Q: The target is the ribonuclease VapC: MSVLVDTSVWVDHFRRPLPALIQLLRSDNVLTHPLVMLELACGTPPEPRARTLGDLALLRQTRLAMPGEVADWIERERLYGRGCGAVDCSLLASVLLTASTRLWTRDRRLAELAEQFGVHYVPPDLP

The starting design is an 88-residue minibinder: MRRRLTREEVLFGAKALAARRSLAGEPPLTLAEFREALRERARRMDGAEEEDVEELVEEFFEKAREIYGEEEVVEDDEGGEVAFARRR

Structure prediction before any mutation:
Amino acid sequence: MSVLVDTSVWVDHFRRPLPALIQLLRSDNVLTHPLVMLELACGTPPEPRARTLGDLALLRQTRLAMPGEVADWIERERLYGRGCGAVDCSLLASVLLTASTRLWTRDRRLAELAEQFGVHYVPPDLP
Amino acid sequence: MRRRLTREEVLFGAKALAARRSLAGEPPLTLAEFREALRERARRMDGAEEEDVEELVEEFFEKAREIYGEEEVVEDDEGGEVAFARRR
Repeated sequence: MSVLVDTSVWVDHFRRPLPALIQLLRSDNVLTHPLVMLELACGTPPEPRARTLGDLALLRQTRLAMPGEVADWIERERLYGRGCGAVDCSLLASVLLTASTRLWTRDRRLAELAEQFGVHYVPPDLP
Repeated sequence: MRRRLTREEVLFGAKALAARRSLAGEPPLTLAEFREALRERARRMDGAEEEDVEELVEEFFEKAREIYGEEEVVEDDEGGEVAFARRR
């Protein structure tokens, strides 16, 4: 079972290491996504920036739902108008395309959608 | 369940191991630790013999120096070597 870790979780981890994320990294169960990478690049990842972003780029990726696929999926599932943006929908659609994968997020709305589709990751309570 | 790895996946995976340790906040691998991690991944290739594994390990380091430069493969101050450690 693999976990797509979204931007909000990475930000928390860089401020204060998350034991659950450390465990997933050790077991090679963390996936990334180009949009997560892009959002992190827009912020202040740990210095040196090039190293941090380069390390993130070496993680395994989900399958990538293309924008047209995401748009079609939003229409079929009537996800429009619910306060989740294009990045959120792209991440969730990409998780749904990727076998045995769940989405870890701190965003309440995205977590609720992930739960609706049965792919929400709830990290274990680790010391 | 572990799937068998291609040659390219073996080489990429060793660098990815170093990245995962860095992201976890763990110390960089020594060169010896990195060589062993690369051997372990290479043994997962279909039909790999120990001679093939060692040949792949040496090929990786030859290419790594050409592609990433000597800053990616450095010896630490205690006489050990660390893979993909970056200076400031």

Where do the two meet?

A: Every structure and outcome here is computed rather than measured. The binder's first helix lies across a mostly helical patch of VapC. There the target offers hydrophobic side chains, including Trp10, Phe14, Ile22, Leu25, Leu56, Leu58 and Leu59, alongside the charged Arg26, Asp28 and Asp55. Each round mutates the working design, meaning the best binder so far, and is compared with it.

Q: Round 1 is Leu23→Tyr. What happens?

A: Binder Leu23, in helix 1, nestles among target Trp10, Phe14, Leu25, Asp55, Leu56 and Leu59, while its backbone hydrogen-bonds to His13. With tyrosine, predicted affinity is far lower. No reliable bound arrangement emerges, so the new contacts are unknown. A long, rigid ring with a polar tip probably fits poorly into this largely hydrophobic space.

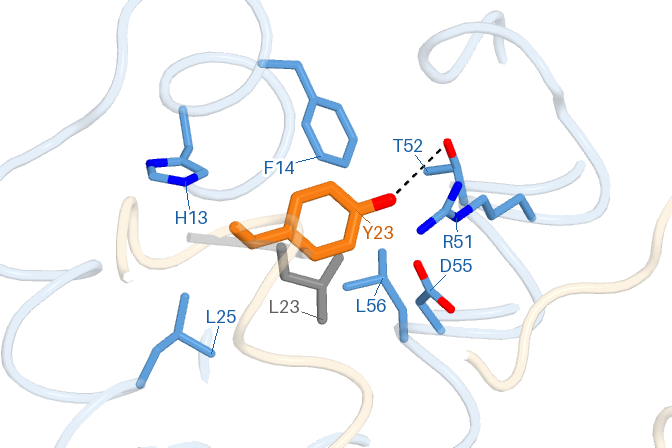
Leu23→Tyr, with the old side chain gray, the new one orange, and target residues including His13, Phe14, Leu25 and Leu56 blue. Dashes in these pictures mark polar contacts in a single prediction; only those that persist from model to model count as bonds in the text.

Q: What about Arg20→Tyr + Ser22→Tyr in round 2?

A: Both sit in helix 1. Arg20 forms a salt bridge with target Asp28, hydrogen-bonds to the backbone of Leu25, and rests against Leu25 and Leu59. Binder Ser22 hydrogen-bonds to target Asp55. The predicted effect is strongly negative, and the binder cannot be placed with confidence. Lost polar bonds or added bulk could be responsible, at either position.

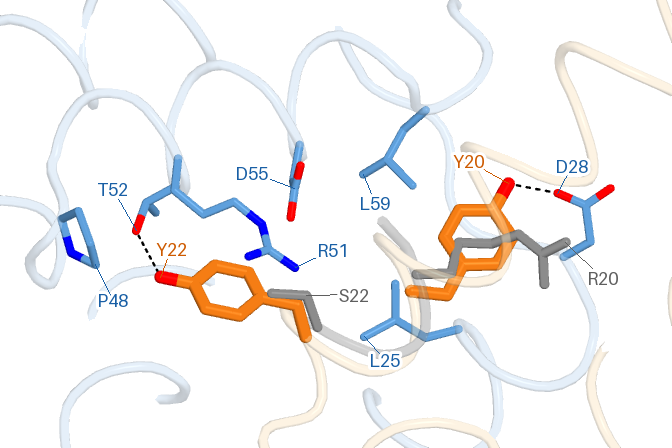
Arg20→Tyr + Ser22→Tyr near target Leu25, Asp28 and Asp55.

Q: How does Val82→Ile fare in round 3?

A: Val82 lies in a loop near the binder's C-terminus and has no lasting contact with VapC. Predicted affinity is essentially unchanged, so valine stays. Isoleucine does not engage the target either, which likely explains the indifference.

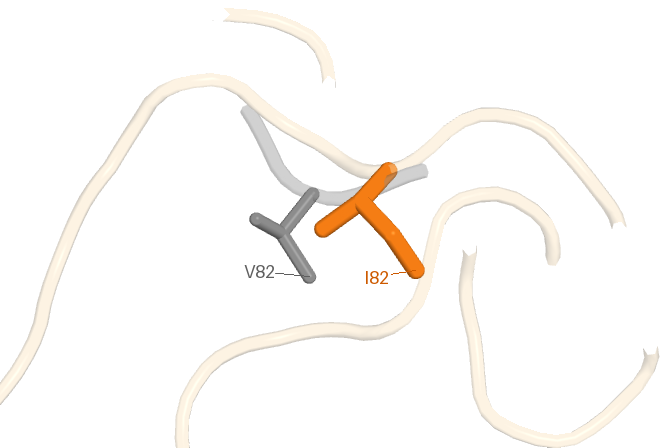
Val82→Ile, with no target residue near enough to show.

Q: Round 4 is Ala19→Arg. Where does that alanine sit?

A: It is in helix 1, pressed against target Asp55 and Leu58. The variant underperforms badly in silico and has no dependable pose. Arginine could in principle pair with Asp55, but there is probably too little room for a long side chain.

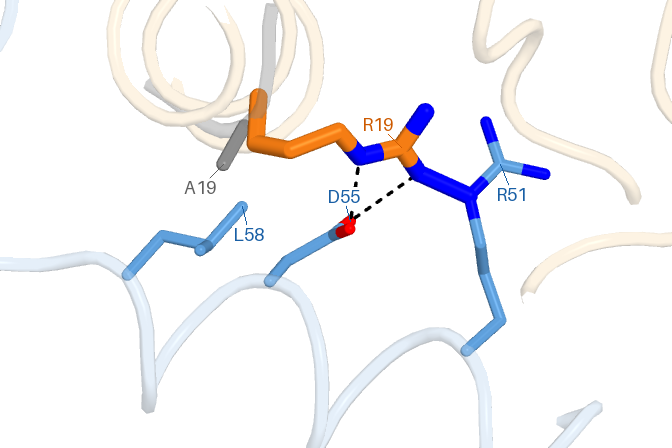
Ala19→Arg beside target Arg51, Asp55 and Leu58.

Q: And Ala24→Tyr in round 5?

A: Ala24, near the end of helix 1, touches target Ile22 and Leu25. Predicted affinity is much lower, and the binder's placement becomes uncertain. A methyl group suits closely approaching surfaces, and an aromatic ring may force them apart.

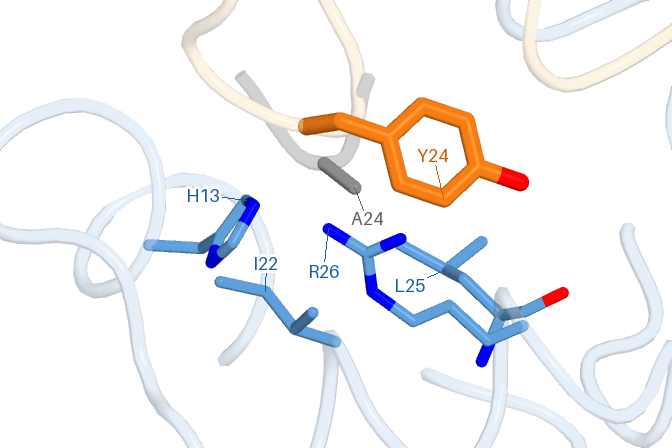
Ala24→Tyr with target His13, Ile22, Leu25 and Arg26.

Q: Round 6 makes Ala24→Leu. How does that compare?

A: It replaces the same methyl against target Ile22 and Leu25, and the predicted effect is again strongly negative, with no trustworthy pose. Leucine matches those neighbours chemically, so size is the likelier problem for both leucine and tyrosine.

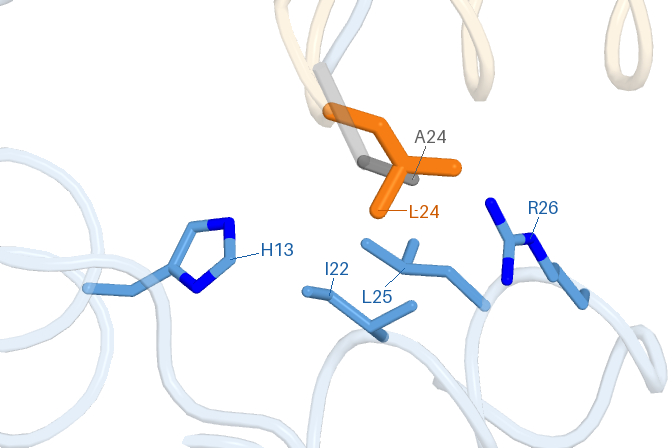
Ala24→Leu with target His13, Ile22, Leu25 and Arg26.

Q: What does Arg20→Leu do in round 7?

A: This changes only the arginine that pairs with target Asp28 and bonds to the Leu25 backbone. Predicted affinity is lower, and the complex is poorly defined. Leucine can make neither polar interaction, which plausibly accounts for the loss.

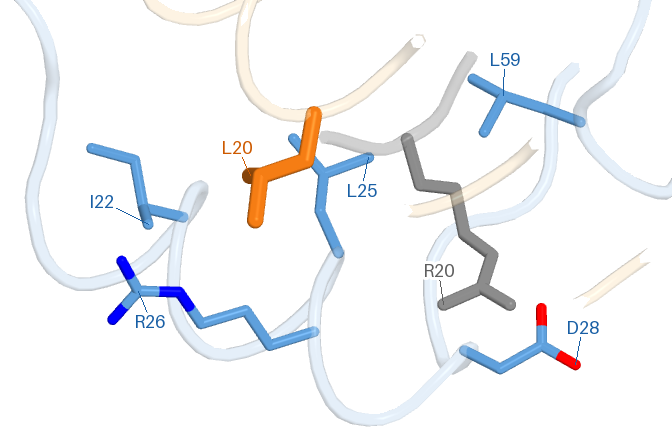
Arg20→Leu among target Leu25, Arg26, Asp28 and Leu59.

Q: And Arg20→Met in round 8?

A: Besides its polar bonds, Arg20 leans on target Leu25 and Leu59. The methionine variant underperforms in silico, without a settled pose. Methionine resembles arginine's flexible stalk but lacks its charged head, suggesting that the stalk alone is not enough.

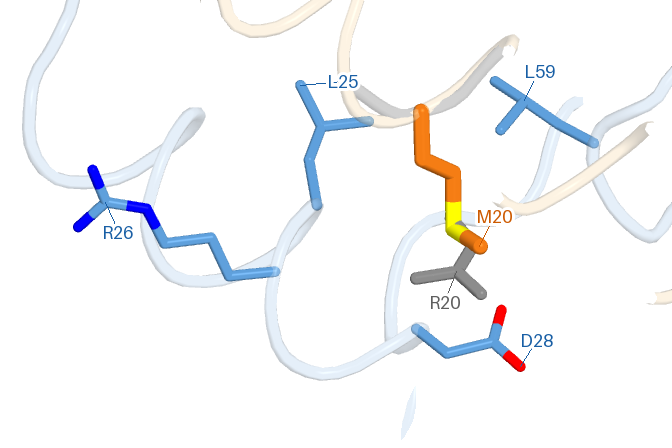
Arg20→Met near target Leu25, Arg26, Asp28 and Leu59.

Q: Round 9 is Ala19→His. What is the result?

A: Here the alanine facing target Asp55 and Leu58 gives way to a ring. Predicted affinity is far lower, and no new contacts can be trusted. Histidine is shorter than arginine and mostly neutral, so crowding seems a better shared explanation than positive charge.

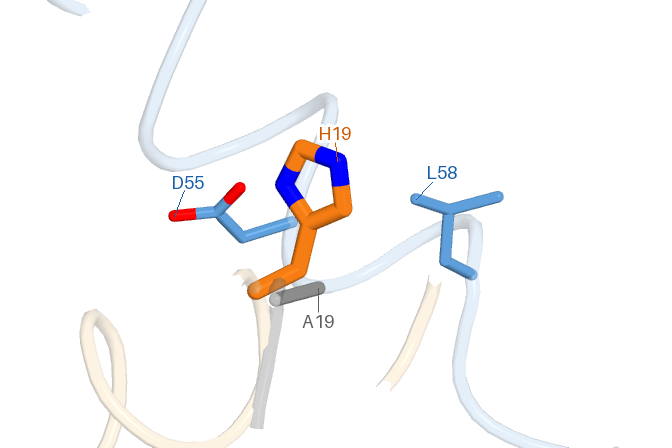
Ala19→His beside target Asp55 and Leu58.

Q: What about Arg20→Gly in round 10?

A: The side chain that reaches target Leu25, Asp28 and Leu59 is removed entirely. The predicted effect is negative, and the binding geometry is unresolved. Glycine may also loosen the helix, but missing polar bonds are what it has in common with leucine and methionine.

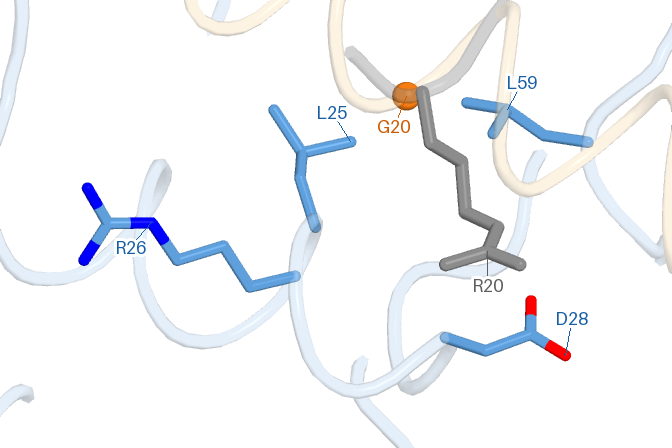
Arg20→Gly with target Leu25, Arg26, Asp28 and Leu59.

Q: Round 11 combines Ser22→His + Leu23→Thr. How does it do?

A: Binder Ser22 bonds to target Asp55, and Leu23 fills the hydrophobic patch around target Trp10 and Leu56. The pair underperforms by a wide margin in silico and yields no credible complex. Threonine may underfill the patch, and histidine may disturb the hydrogen bond, but their effects cannot be separated.

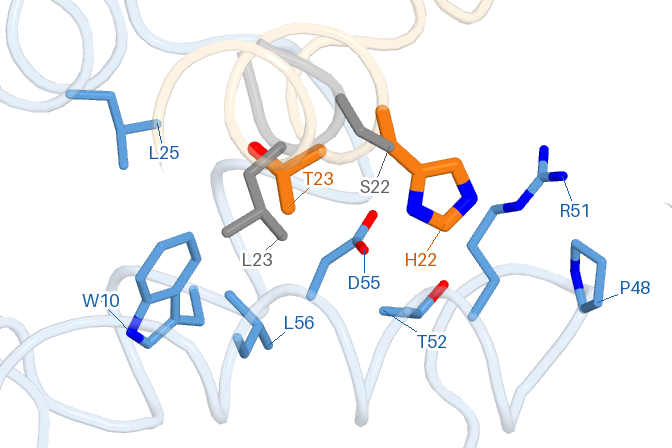
Ser22→His + Leu23→Thr near target Trp10, Leu25, Asp55 and Leu56.

Q: And Ala16→Phe + Leu23→Arg in round 12?

A: Ala16, in helix 1, only grazes target Leu58, whereas Leu23 sits amid target Trp10, Phe14 and the neighbouring leucines. Predicted affinity is much lower, with the pose in doubt. Burying a charge at position 23 is a likely cost, though the phenylalanine could contribute too.

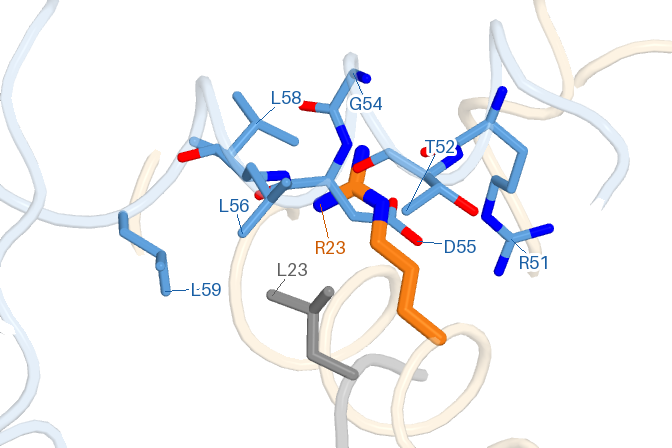
Leu23→Arg, with the variant overlaid on the earlier design's pose, near target Asp55, Leu56, Leu58 and Leu59.

Q: Round 13 is Arg20→Ser. What follows?

A: The partner of target Asp28 and the Leu25 backbone becomes a small polar residue. Predicted affinity is lower, and no clear pose results. Serine can form hydrogen bonds, but presumably lacks the reach and charge this position uses.

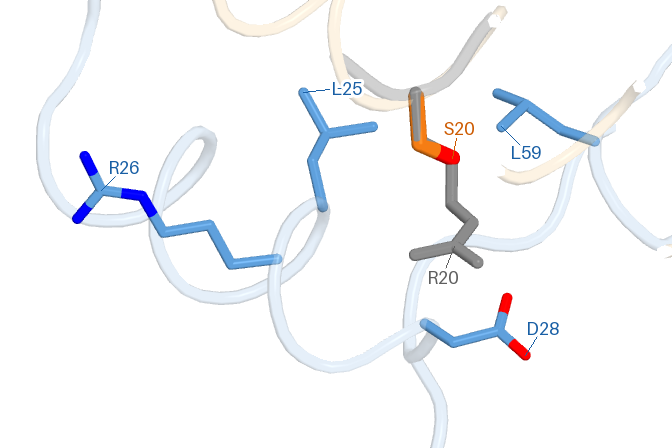
Arg20→Ser with target Leu25, Arg26, Asp28 and Leu59.

Q: What does Ala19→Asp give in round 14?

A: Ala19's methyl lies against target Asp55 and Leu58. The predicted effect is strongly negative, leaving the binder without a reliable placement. Repulsion from Asp55 may add to the cost, but positive, mostly neutral and negative replacements all do poorly, which points to limited space.

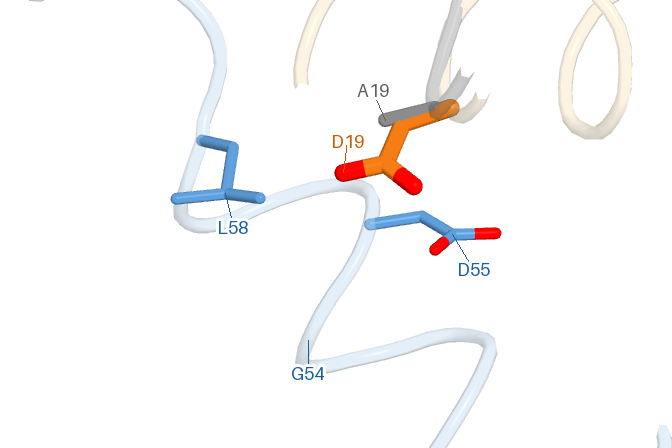
Ala19→Asp beside target Gly54, Asp55 and Leu58.

Q: How about Arg20→Tyr + Ala85→Tyr in round 15?

A: Arg20 holds the salt bridge to target Asp28, while Ala85, in the binder's C-terminal loop, just brushes target Arg51. The variant underperforms severely in silico, and its contacts cannot be assigned. Losing arginine probably matters, but the steeper drop than with single mutations at position 20 could come from either tyrosine.

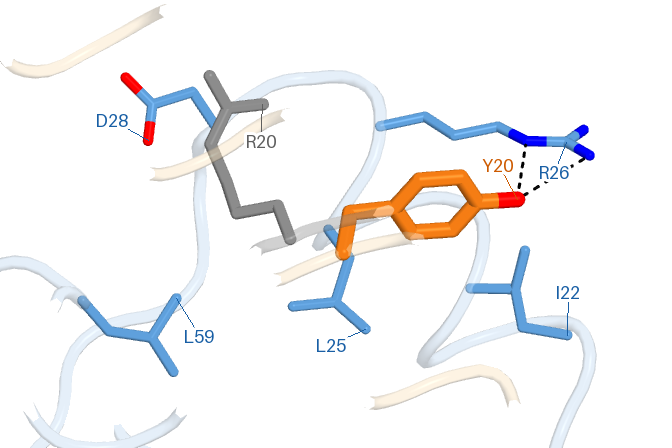
Arg20→Tyr near target Leu25, Arg26, Asp28 and Leu59.

Q: Round 16 is Lys15→Leu. What happens there?

A: Lys15, in helix 1, rests on target Leu58. Predicted affinity is higher, and this variant becomes the working design. Leu15 keeps the Leu58 contact, probably offering a better hydrophobic partner than a charged lysine. Elsewhere, binder Tyr68 now lies against target Arg51 and Gly54 and hydrogen-bonds to Asp55, so some of the benefit may be indirect.

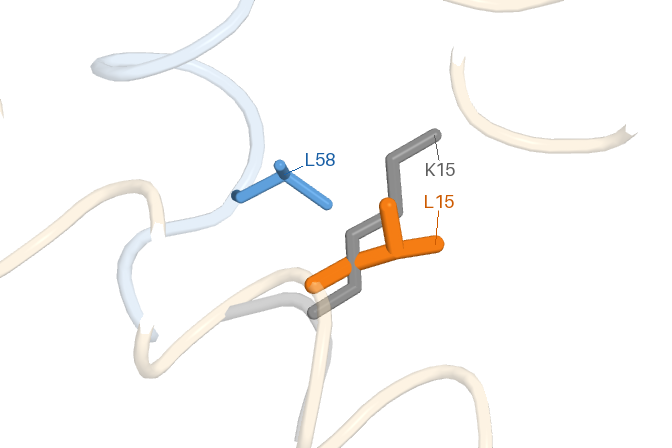
Lys15→Leu beside target Leu58.

Q: What about Glu26→Asp + Glu72→Asn in round 17?

A: Both are in binder loops. In the working design, Glu26 forms a salt bridge with target Arg26, and Glu72 touches target Pro48 and Ala50. The predicted effect is positive, so both mutations are carried forward with Leu15. Asp26 keeps the salt bridge but loses glutamate's packing against Arg26, and Asn72 meets target Arg51. Binder Arg20 also loses contact with target Leu59. The shorter side chains may sit more comfortably, but the contacts offer no clear explanation, and neither mutation can be credited alone.

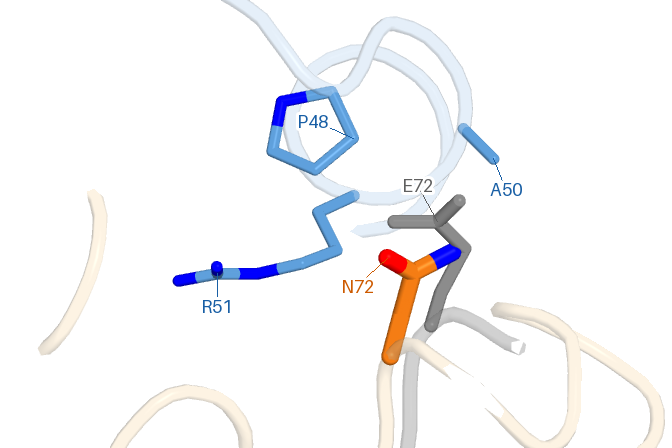
Glu72→Asn with target Pro48, Ala50 and Arg51.

Q: And Glu81→Trp in round 18?

A: Glu81 is a loop residue with no persistent target contact. Predicted affinity stays about level, and the working design keeps glutamate. Tryptophan finds no stable partner on VapC either, so its large surface apparently goes unused.

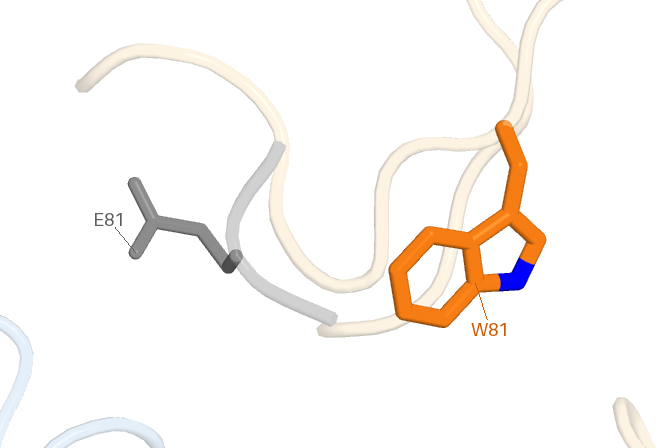
Glu81→Trp, with the old binder overlaid on the new pose and no target residue close enough to show.

Q: Round 19 is Phe34→Leu. How does it fare?

A: Phe34 is in helix 2 and makes no sustained contact with VapC. The variant outperforms the working design in silico and replaces it. Leu34 has no regular target contact either, so the contacts do not explain the gain. A change in the binder's internal packing is one possibility.

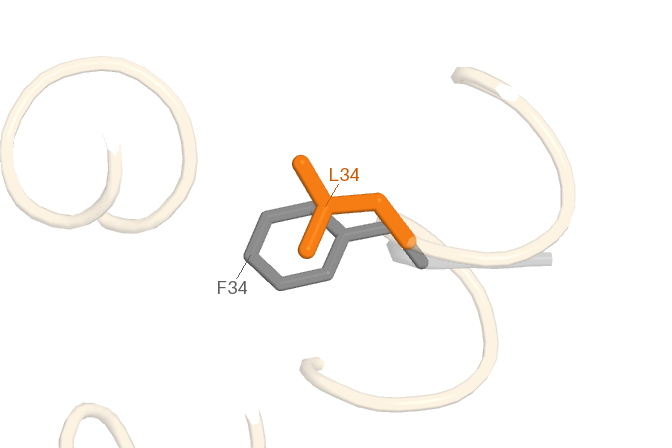
Phe34→Leu, with no target residue near enough to show.

Q: Which design ranks highest overall?

A: The one carrying Lys15→Leu + Glu26→Asp + Phe34→Leu + Glu72→Asn, whose predicted affinity is far higher than the starting design's. Its sequence is: MRRRLTREEVLFGALALAARRSLAGDPPLTLAELREALRERARRMDGAEEEDVEELVEEFFEKAREIYGEENVVEDDEGGEVAFARRR

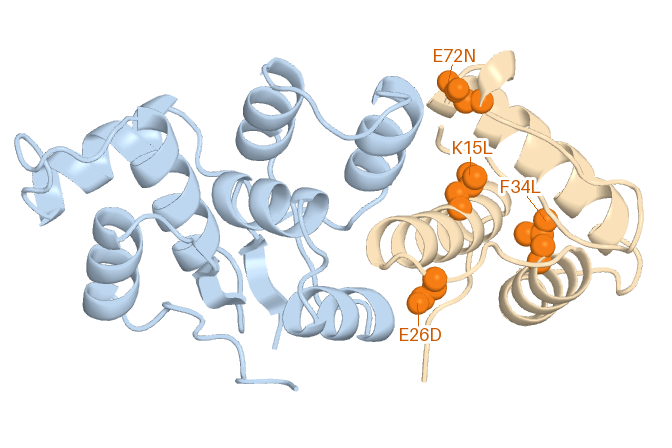
The whole final complex, with VapC pale blue, the binder pale orange, and side chains that differ from the start as orange spheres.

Q: What does its interface look like?

A: It is modelled with confidence and still centres on helix 1, where Ser22 now hydrogen-bonds to both target Arg51 and Asp55. From helix 3, Ile67 meets target Gly54 and Leu58, while Tyr68 lies along Arg51, Gly54 and Asp55 and bonds to that aspartate. In the binder's loops, Phe84 touches target Arg51, and Asn72 and Arg87 rest against target Pro48.

Q: So what does VapC want from a binder?

A: The predictions favor leucine at binder position 23, in the patch formed by target Trp10, Leu25, Leu56 and Leu59, and hydrophobic side chains such as Phe12 and Leu15 against target Leu58. They favor alanine at positions 19 and 24, where space appears tight, and arginine at 20, which reaches both target Asp28 and the Leu25 backbone.

Around that core, the best model has Ser22 and Tyr68 bonding to target Asp55 and an acidic residue at 26 facing target Arg26, though no round isolates their contributions. Leucine at 34 is also favored, for unclear reasons.

The predictions argue against enlarging positions 19 or 24, giving up Arg20, or putting bulky or polar side chains at 23. The mutations at 81 and 82, which do not engage the target, make little predicted difference.